Interviewer: The site is built around the lone tryptophan of a cold-shock protein from unclassified Caldilineaceae, and the binder is a nanobody, numbered sequentially along its chain.

Target: MGCGFLLPAAKRERGLVKWYSPSRKYGFISRSSGPDLFAHRSRFDGVGRLRTGDLVDFVIEETEKGAAAVDVRLLSRLLKDGSRDYLSEG

Starting nanobody: QVQLQESGGGLEQPGGSLRLSCATSGVIPDLALEGWYRQAPGKQRELVATFFDDGTTEYADFVEGRFTISRDNAKNTVYLQMNGLRPEDTAVYYCHAIELDLGVLTYKDYWGQGTQVTVSS

This is the structural model for those sequences.
């Protein structure tokens, strides 16, 4: 008895957070190609909220209502001086 | 048909103040947030301030406490009070709103046409 097939690791994409609402606990991530993706806080990994301009990576999950970003991880955040703080935990 | 109309821009001296207004004609269903962006010549449009539907606010770090966003619900108008103006605040300021459509996991942007703010150097 054995596992007949191991699924490949899900492909991750990068994007920039377009906007995020702390009160609604979701926002949208812009991509280099394709529509902006819905992202809910329940699917974030290692971060409790996002901010406009955050660089993230994620897996795309197709749902009945459309595509969504899941397993969302914060990669970098723009600092006050215009530089980025690379917060990689992935 | 919803339209966002900015007003209140103009020429100011460093350290001066301006109040920008953004009047919304009509009703935006499922409004998630309203806000202000700015764009200086040759630069990308950048977020200045956000007013969320629960009444909380957020500001870009460069604001450094100088600007205050607020809303008058009776007038359906969002304001940006700008104090301590600096030459680097010179830009076209745009009013912005987000309408949600979670039935298809999307949103819609609304943008005003912009109002010029110029702070002399």
């Amino acid at each position: 008895m054995g596992c007949g097939f191991l699924l490949p690791a899900a492909k991750r994409e990068r994007g920039l957070v377009k906007w995020y609402s702390p009160s609604r606990k979701y926002g949208f991530i812009s991509r280099s190609s394709g529509p902006d993706l819905f992202a809910h806080r329940s699917r974030f990994d290692g971060v409790g909220r996002l901010r406009t301009g955050d660089l993230v990576d994620f897996v795309i999950e197709e749902t009945e209502k459309g595509a969504a970003a899941v397993d969302v991880r914060l990669l970098s955040r723009l600092l006050k001086d215009g530089s980025r703080d690379y917060l990689s935990e992935g | 048909q919803v339209q966002l109309q900015e007003s209140g821009g103009g020429l100011e001296q460093p350290g001066g103040s301006l109040r920008l207004s953004c009047a919304t004609s009509g009703v935006i269903p499922d409004l998630a947030l309203e806000g202000w962006y700015r764009q200086a010549p040759g630069k990308q449009r950048e977020l200045v301030a956000t007013f969320f539907d629960d009444g909380t606010t957020e500001y870009a770090d460069f604001v450094e406490g100088r600007f205050t966003i607020s809303r008058d619900n009776a007038k359906n108008t969002v304001y940006l009070q700008m104090n301590g103006l600096r030459p680097e605040d010179t830009a076209v300021y745009y009013c912005h709103a987000i309408e949600l459509d979670l039935g298809v996991l999307t949103y819609k942007d609304y943008w005003g046409q912009g109002t010029q703010v110029t702070v002399s150097s």

How do they meet?

Designer: Every structure and outcome here comes from computation, and nothing is measured. That tryptophan, target W19, forms an aromatic surface with Y26, F28 and F38, which the binder covers mainly with CDR3. Binder D30 and D53 form salt bridges with target R24, and binder D109 forms one with target K18.

Interviewer: Take Y107L, in CDR3. The tyrosine hydrogen-bonds to target K18 and D36 and rests against W19, F28 and D36.

Designer: The mutant outperforms the start in silico and becomes the best design so far. Leucine gives up the hydrogen bonds but lies against K18, F28 and D36, while binder L100 now reaches target F28. A smaller side chain may let the loop settle onto the aromatic surface, outweighing a few lost CDR2 contacts.

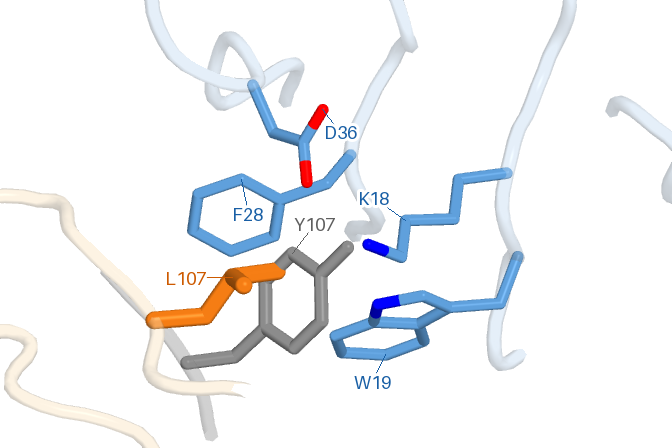
Y107L beside target K18, W19, F28 and D36, with the old side chain gray, the new one orange and target residues blue. In every panel, a dashed line is a polar contact in that particular model; some don't hold up in repeat predictions, and the text doesn't count them.

Interviewer: What about T106I with L107V? In CDR3, T106 only grazes target F28, while L107 touches K18, F28 and D36.

Designer: That ranks worse, so L107 stays. Isoleucine still only grazes F28, and valine loses K18, although salt bridges appear elsewhere, to target R49 and R51. Valine may be too short, but the swaps aren't tested separately.

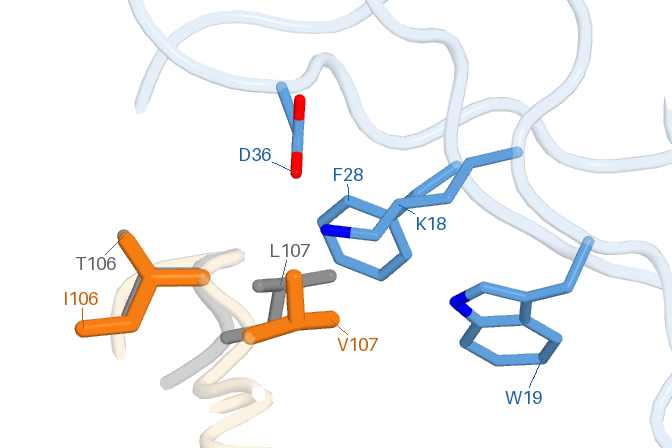
L107V and T106I with target K18, W19, F28 and D36.

Interviewer: Next is A32Y with G103E. A32 in CDR1 sits against target W19, and G103 in CDR3 brushes K65.

Designer: Predicted affinity falls sharply. The tyrosine touches W19 and hydrogen-bonds to Y26, while the glutamate hardly engages K65. The binder changes position, and its L100 loses W19. The larger ring may crowd the interface, or the loop may need its glycine.

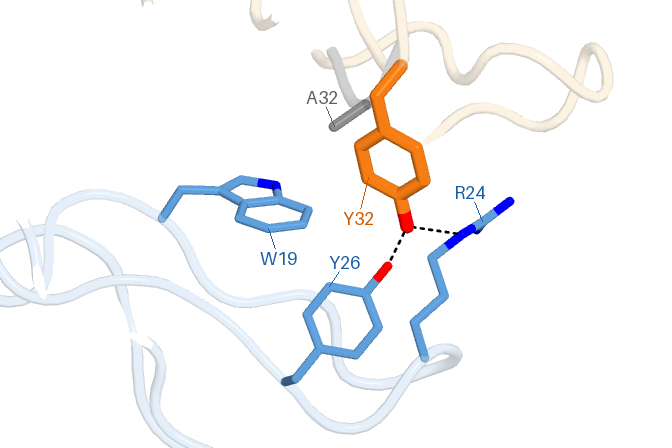
A32Y with target W19, R24 and Y26.

Interviewer: And F52M with L105V? F52 in CDR2 skims target W19, Y20 and S21, and L105 in CDR3 lies against F38, K65 and G66.

Designer: The pair is computed to be strongly unfavorable. No reliable binding arrangement emerges, so there are no new contacts to read. Valine might fall short of F38, or CDR2 might depend on the phenylalanine for its shape.

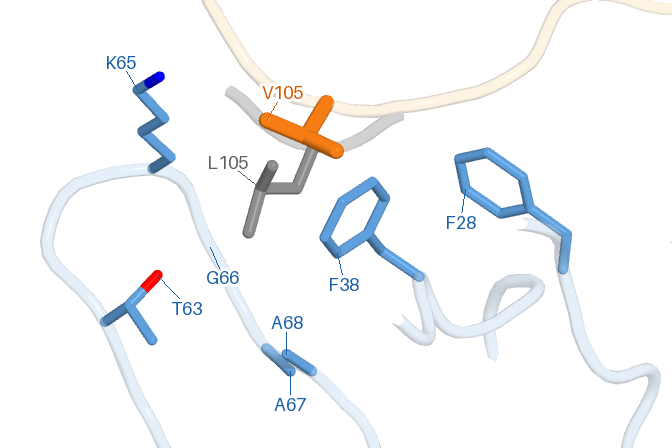
L105V with target F38, K65, G66 and nearby residues.

Interviewer: Then D54W with L107N. D54 in CDR2 hydrogen-bonds to target S23, and L107 still meets K18, F28 and D36.

Designer: This mutant ranks far worse and cannot be placed on the target with confidence. It puts a bulky ring at a polar contact and a short polar group beside F28, and either could be responsible.

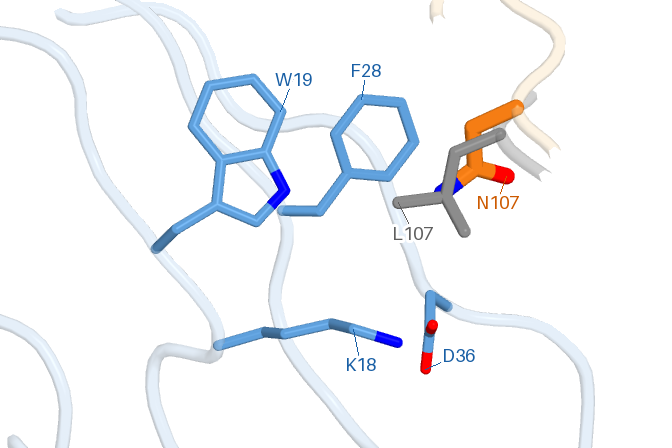
L107N, laid onto the earlier design's pose, with target K18, W19, F28 and D36.

Interviewer: How about D54P with L107F, replacing the same two residues and their contacts?

Designer: It underperforms badly in silico, again with an uncertain placement. Proline cannot make the side-chain hydrogen bond to S23 and may bend CDR2. Since the starting tyrosine fits at 107, a ring there seems unlikely to explain the whole loss.

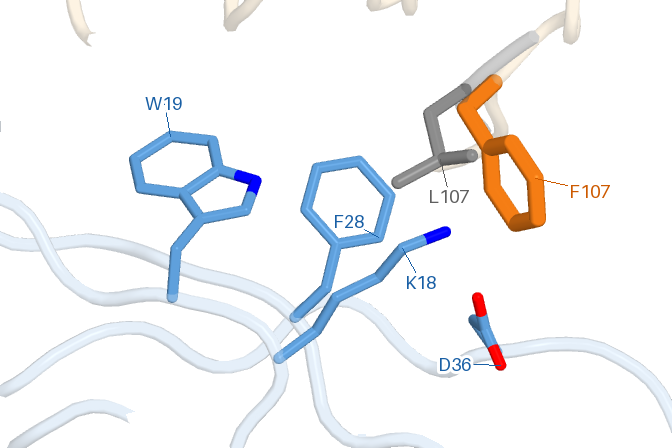
L107F with target K18, W19, F28 and D36.

Interviewer: Now D53K with I98V. D53 in CDR2 pairs with target R24, and I98 in CDR3 leans on W19.

Designer: Together they are expected to reduce affinity greatly, and no dependable complex is predicted. Lysine would bring a positive charge up to the arginine, and valine would offer W19 less surface. Both are plausible costs.

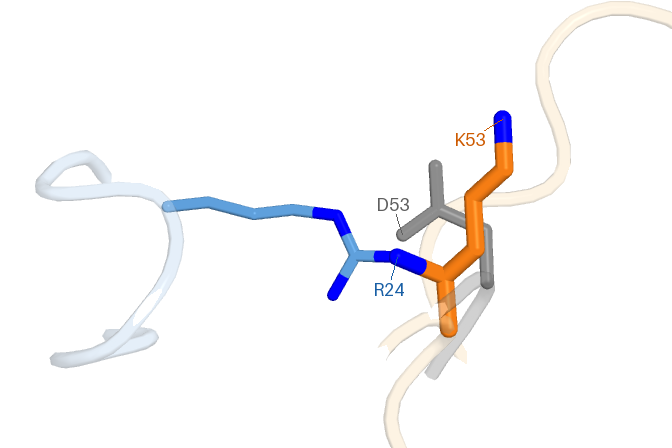
D53K with target R24.

Interviewer: What happens with L100Y and L102V? In CDR3, L100 covers target W19, Y26 and F28, and L102 covers Y26 and F38.

Designer: Predicted affinity falls a long way, leaving no trustworthy pose. Enlarging one side chain while shortening the other probably spoils the fit to the target's rings. The best design so far still carries only Y107L.

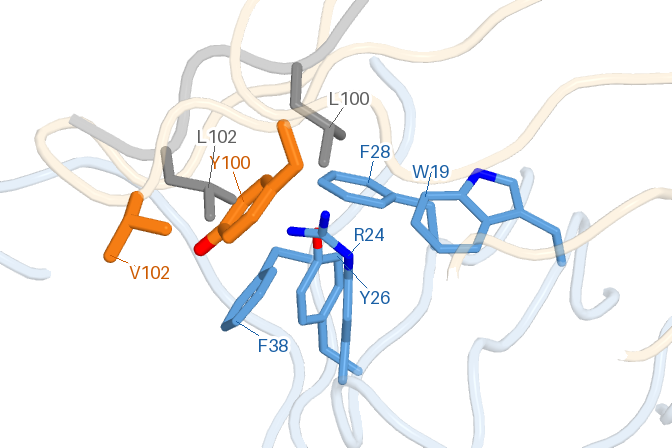
L100Y and L102V with target W19, R24, Y26, F28 and F38.

Interviewer: Consider D54E with L107E. The aspartate bonds to target S23, and the leucine touches K18, F28 and D36.

Designer: That is computed to be favorable, and both swaps carry forward. E54 keeps the hydrogen bond and also nestles against S23. E107 keeps leucine's contacts, adding a salt bridge to K18 and a hydrogen bond to W19. Its carbon stem can lie along F28 while its tip finds polar partners, which may offset the like charge of nearby target D36. Neither swap can claim the gain alone.

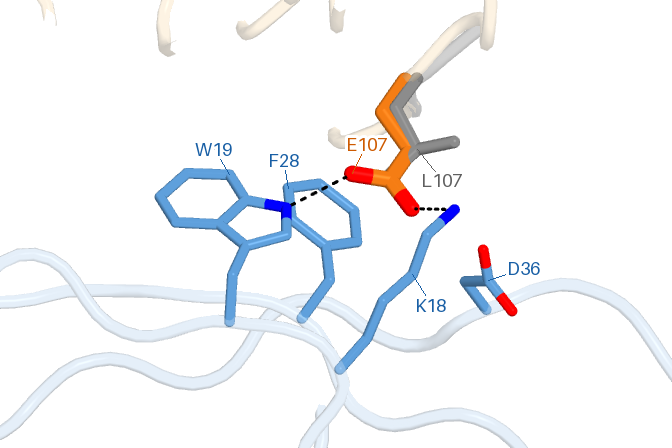
L107E with target K18, W19, F28 and D36.

Interviewer: Next, T56R with L100V. T56 in CDR2 has no consistent contact with the target, while L100 lies on W19, Y26 and F28.

Designer: Predicted affinity rises, making this the best design so far. R56 reaches target P22, V100 still touches the same rings, and binder A32 gains contact with R24. The arginine's reach may extend the interface, or the compact valine may allow a closer approach.

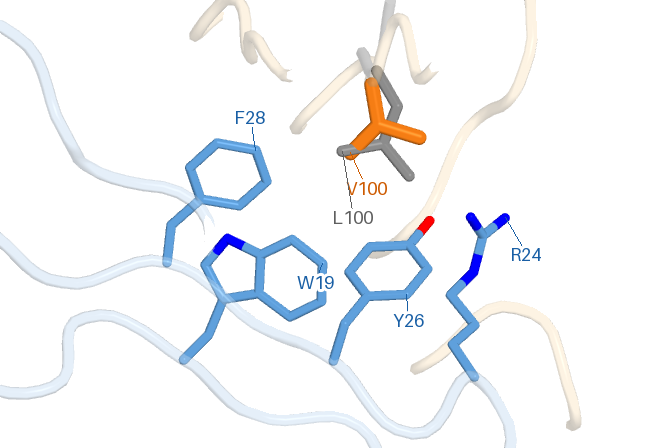
L100V with target W19, R24, Y26 and F28.

Interviewer: And A32G with L105M? A32 now touches target W19 and R24, and L105 meets F38, K65 and G66.

Designer: The mutant ranks much worse. Glycine loses W19 and only just reaches R24, while methionine keeps F38 and K65 but misses G66. Both thin the contact and add flexibility, which may explain the drop.

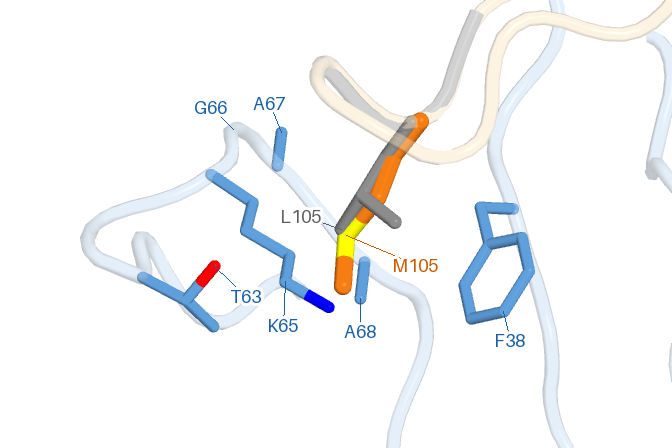
L105M with target F38, K65, G66 and nearby residues.

Interviewer: What about L105R alone, replacing that leucine against F38, K65 and G66?

Designer: It is expected to reduce affinity, so leucine stays. Arginine still touches F38 and K65, and it hydrogen-bonds to target T63 and the backbone of G66. Those bonds apparently don't make up for trading a snug hydrophobic group for a flexible, charged one beside a lysine.

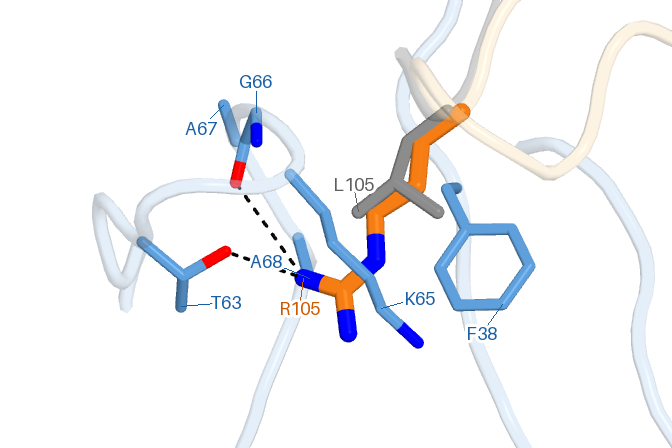
L105R with target T63, G66, F38 and K65.

Interviewer: Then D53N, at the aspartate that forms a salt bridge with target R24.

Designer: Predicted affinity is essentially unchanged, and D53 is retained. Asparagine makes only faint contact with R24, binder A32 loses that residue, and binder F52 gains target Y20. The salt bridge seems dispensable, perhaps because binder D30 also pairs with R24.

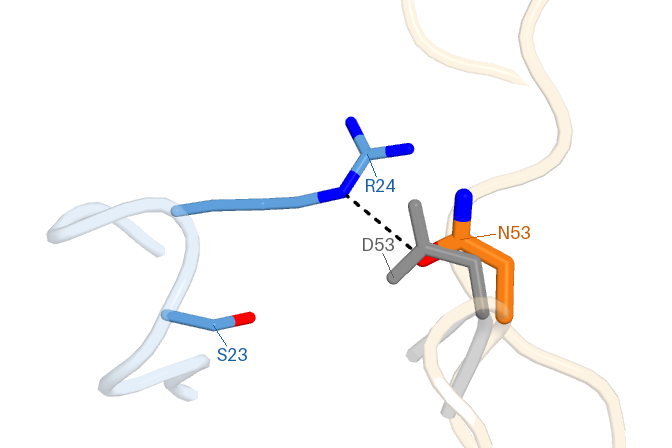
D53N with target S23 and R24.

Interviewer: How does D53G with V100L fare? D53 pairs with target R24, and V100 sits on W19, Y26 and F28.

Designer: It underperforms by a wide margin in silico. The binder moves, leaving G53 without a lasting contact and L100 against target G15, while binder I98 loses W19. Leucine suits the original pose in earlier designs, so suspicion falls on glycine loosening CDR2, though that swap isn't isolated.

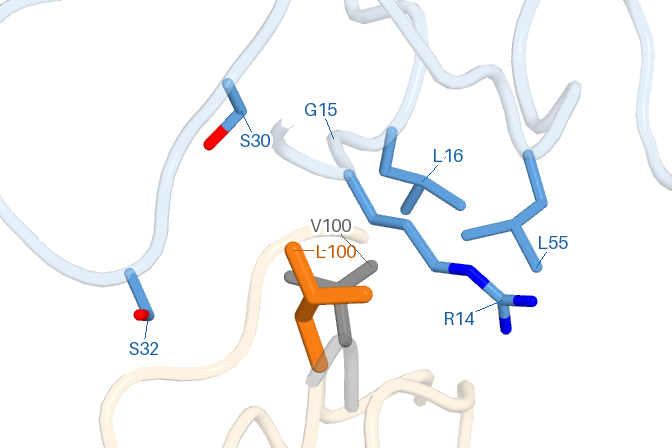
V100L, with the old binder laid onto the new pose, near target R14, G15 and L16.

Interviewer: Now F52P with L105F. F52 rests on target S21, and L105 on F38, K65 and G66.

Designer: That is computed to be very unfavorable. F105 keeps those contacts and adds A68, but P52 drifts out of touch with the target. Binder E54 loses its hydrogen bond to S23, while D53 bonds to S21 and S23. Proline may reshape CDR2, although the larger ring at 105 could also cost something.

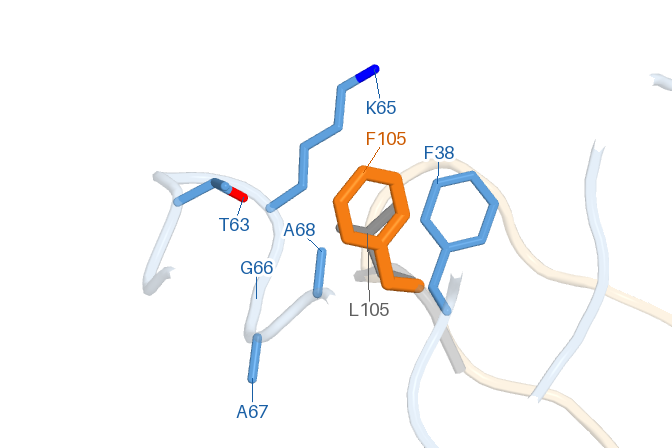
L105F with target F38, K65, G66 and A68.

Interviewer: What of A32E with E107W? A32 touches target W19 and R24. E107 bonds to K18 and W19 and lies against F28 and D36.

Designer: Predicted affinity falls steeply, and no convincing pose remains. Tryptophan cannot form the salt bridge to K18, and glutamate would put a charge into alanine's small space beside W19. Either might be the cause.

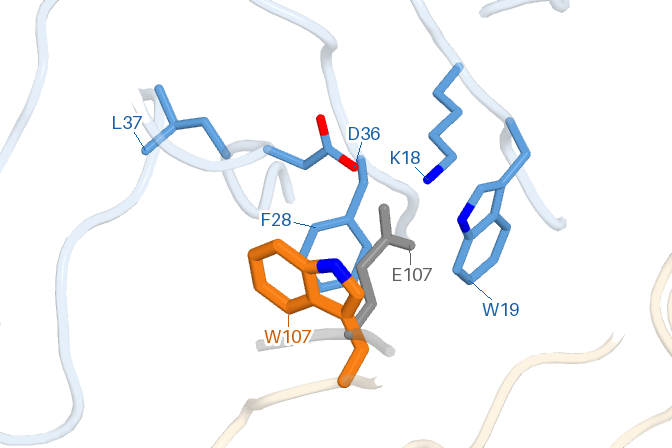
E107W, laid onto the earlier design's pose, with target K18, W19, F28, D36 and L37.

Interviewer: And R56Y with I98Y? R56 lies against target P22, and I98 against W19.

Designer: The pair ranks far worse. Y56 keeps P22 and hydrogen-bonds to target R49, and Y98 touches K18 as well as W19. But the binder sits differently, with its E54 losing the bond to S23 and its L105 losing G66. The added bulk may lever it out of place.

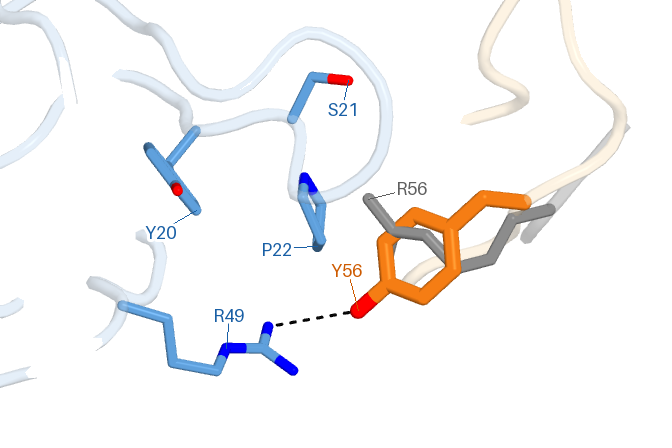
R56Y with target Y20, S21, P22 and R49.

Interviewer: Which design comes out best overall?

Designer: The one carrying D54E, T56R, L100V and Y107E. It ranks far better than the start, and its interface is predicted with confidence.

Final nanobody: QVQLQESGGGLEQPGGSLRLSCATSGVIPDLALEGWYRQAPGKQRELVATFFDEGRTEYADFVEGRFTISRDNAKNTVYLQMNGLRPEDTAVYYCHAIEVDLGVLTEKDYWGQGTQVTVSS

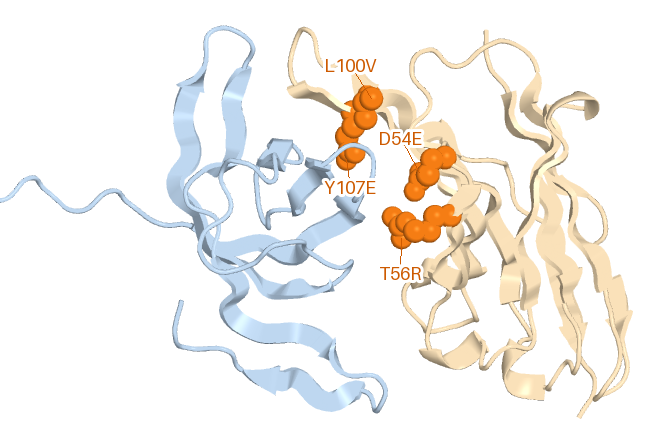
The final complex, with the target pale blue, the binder pale orange and side chains that differ from the start as orange spheres.

Interviewer: So what does this target want from a binder?

Designer: The predictions favor modestly sized aliphatic side chains over target W19, Y26, F28 and F38. On the binder, that means A32, L33, I98, V100, L102 and L105, with L105 preferred over arginine in a direct comparison. At 107 they favor enough length to reach target K18 while touching F28, as leucine and glutamate do, with glutamate adding polar bonds.

Along the target loop from P22 to R24, the favored design has R56 against P22, E54 bonded to S23 and D30 paired with R24. Position 53 accepts aspartate or asparagine.

The predictions argue against new aromatic rings at the interface, proline or glycine in CDR2, and positive charge facing R24 or K65, though most of those warnings come from paired swaps. Extra contacts alone are no guide, since several mutants gain them and still rank worse.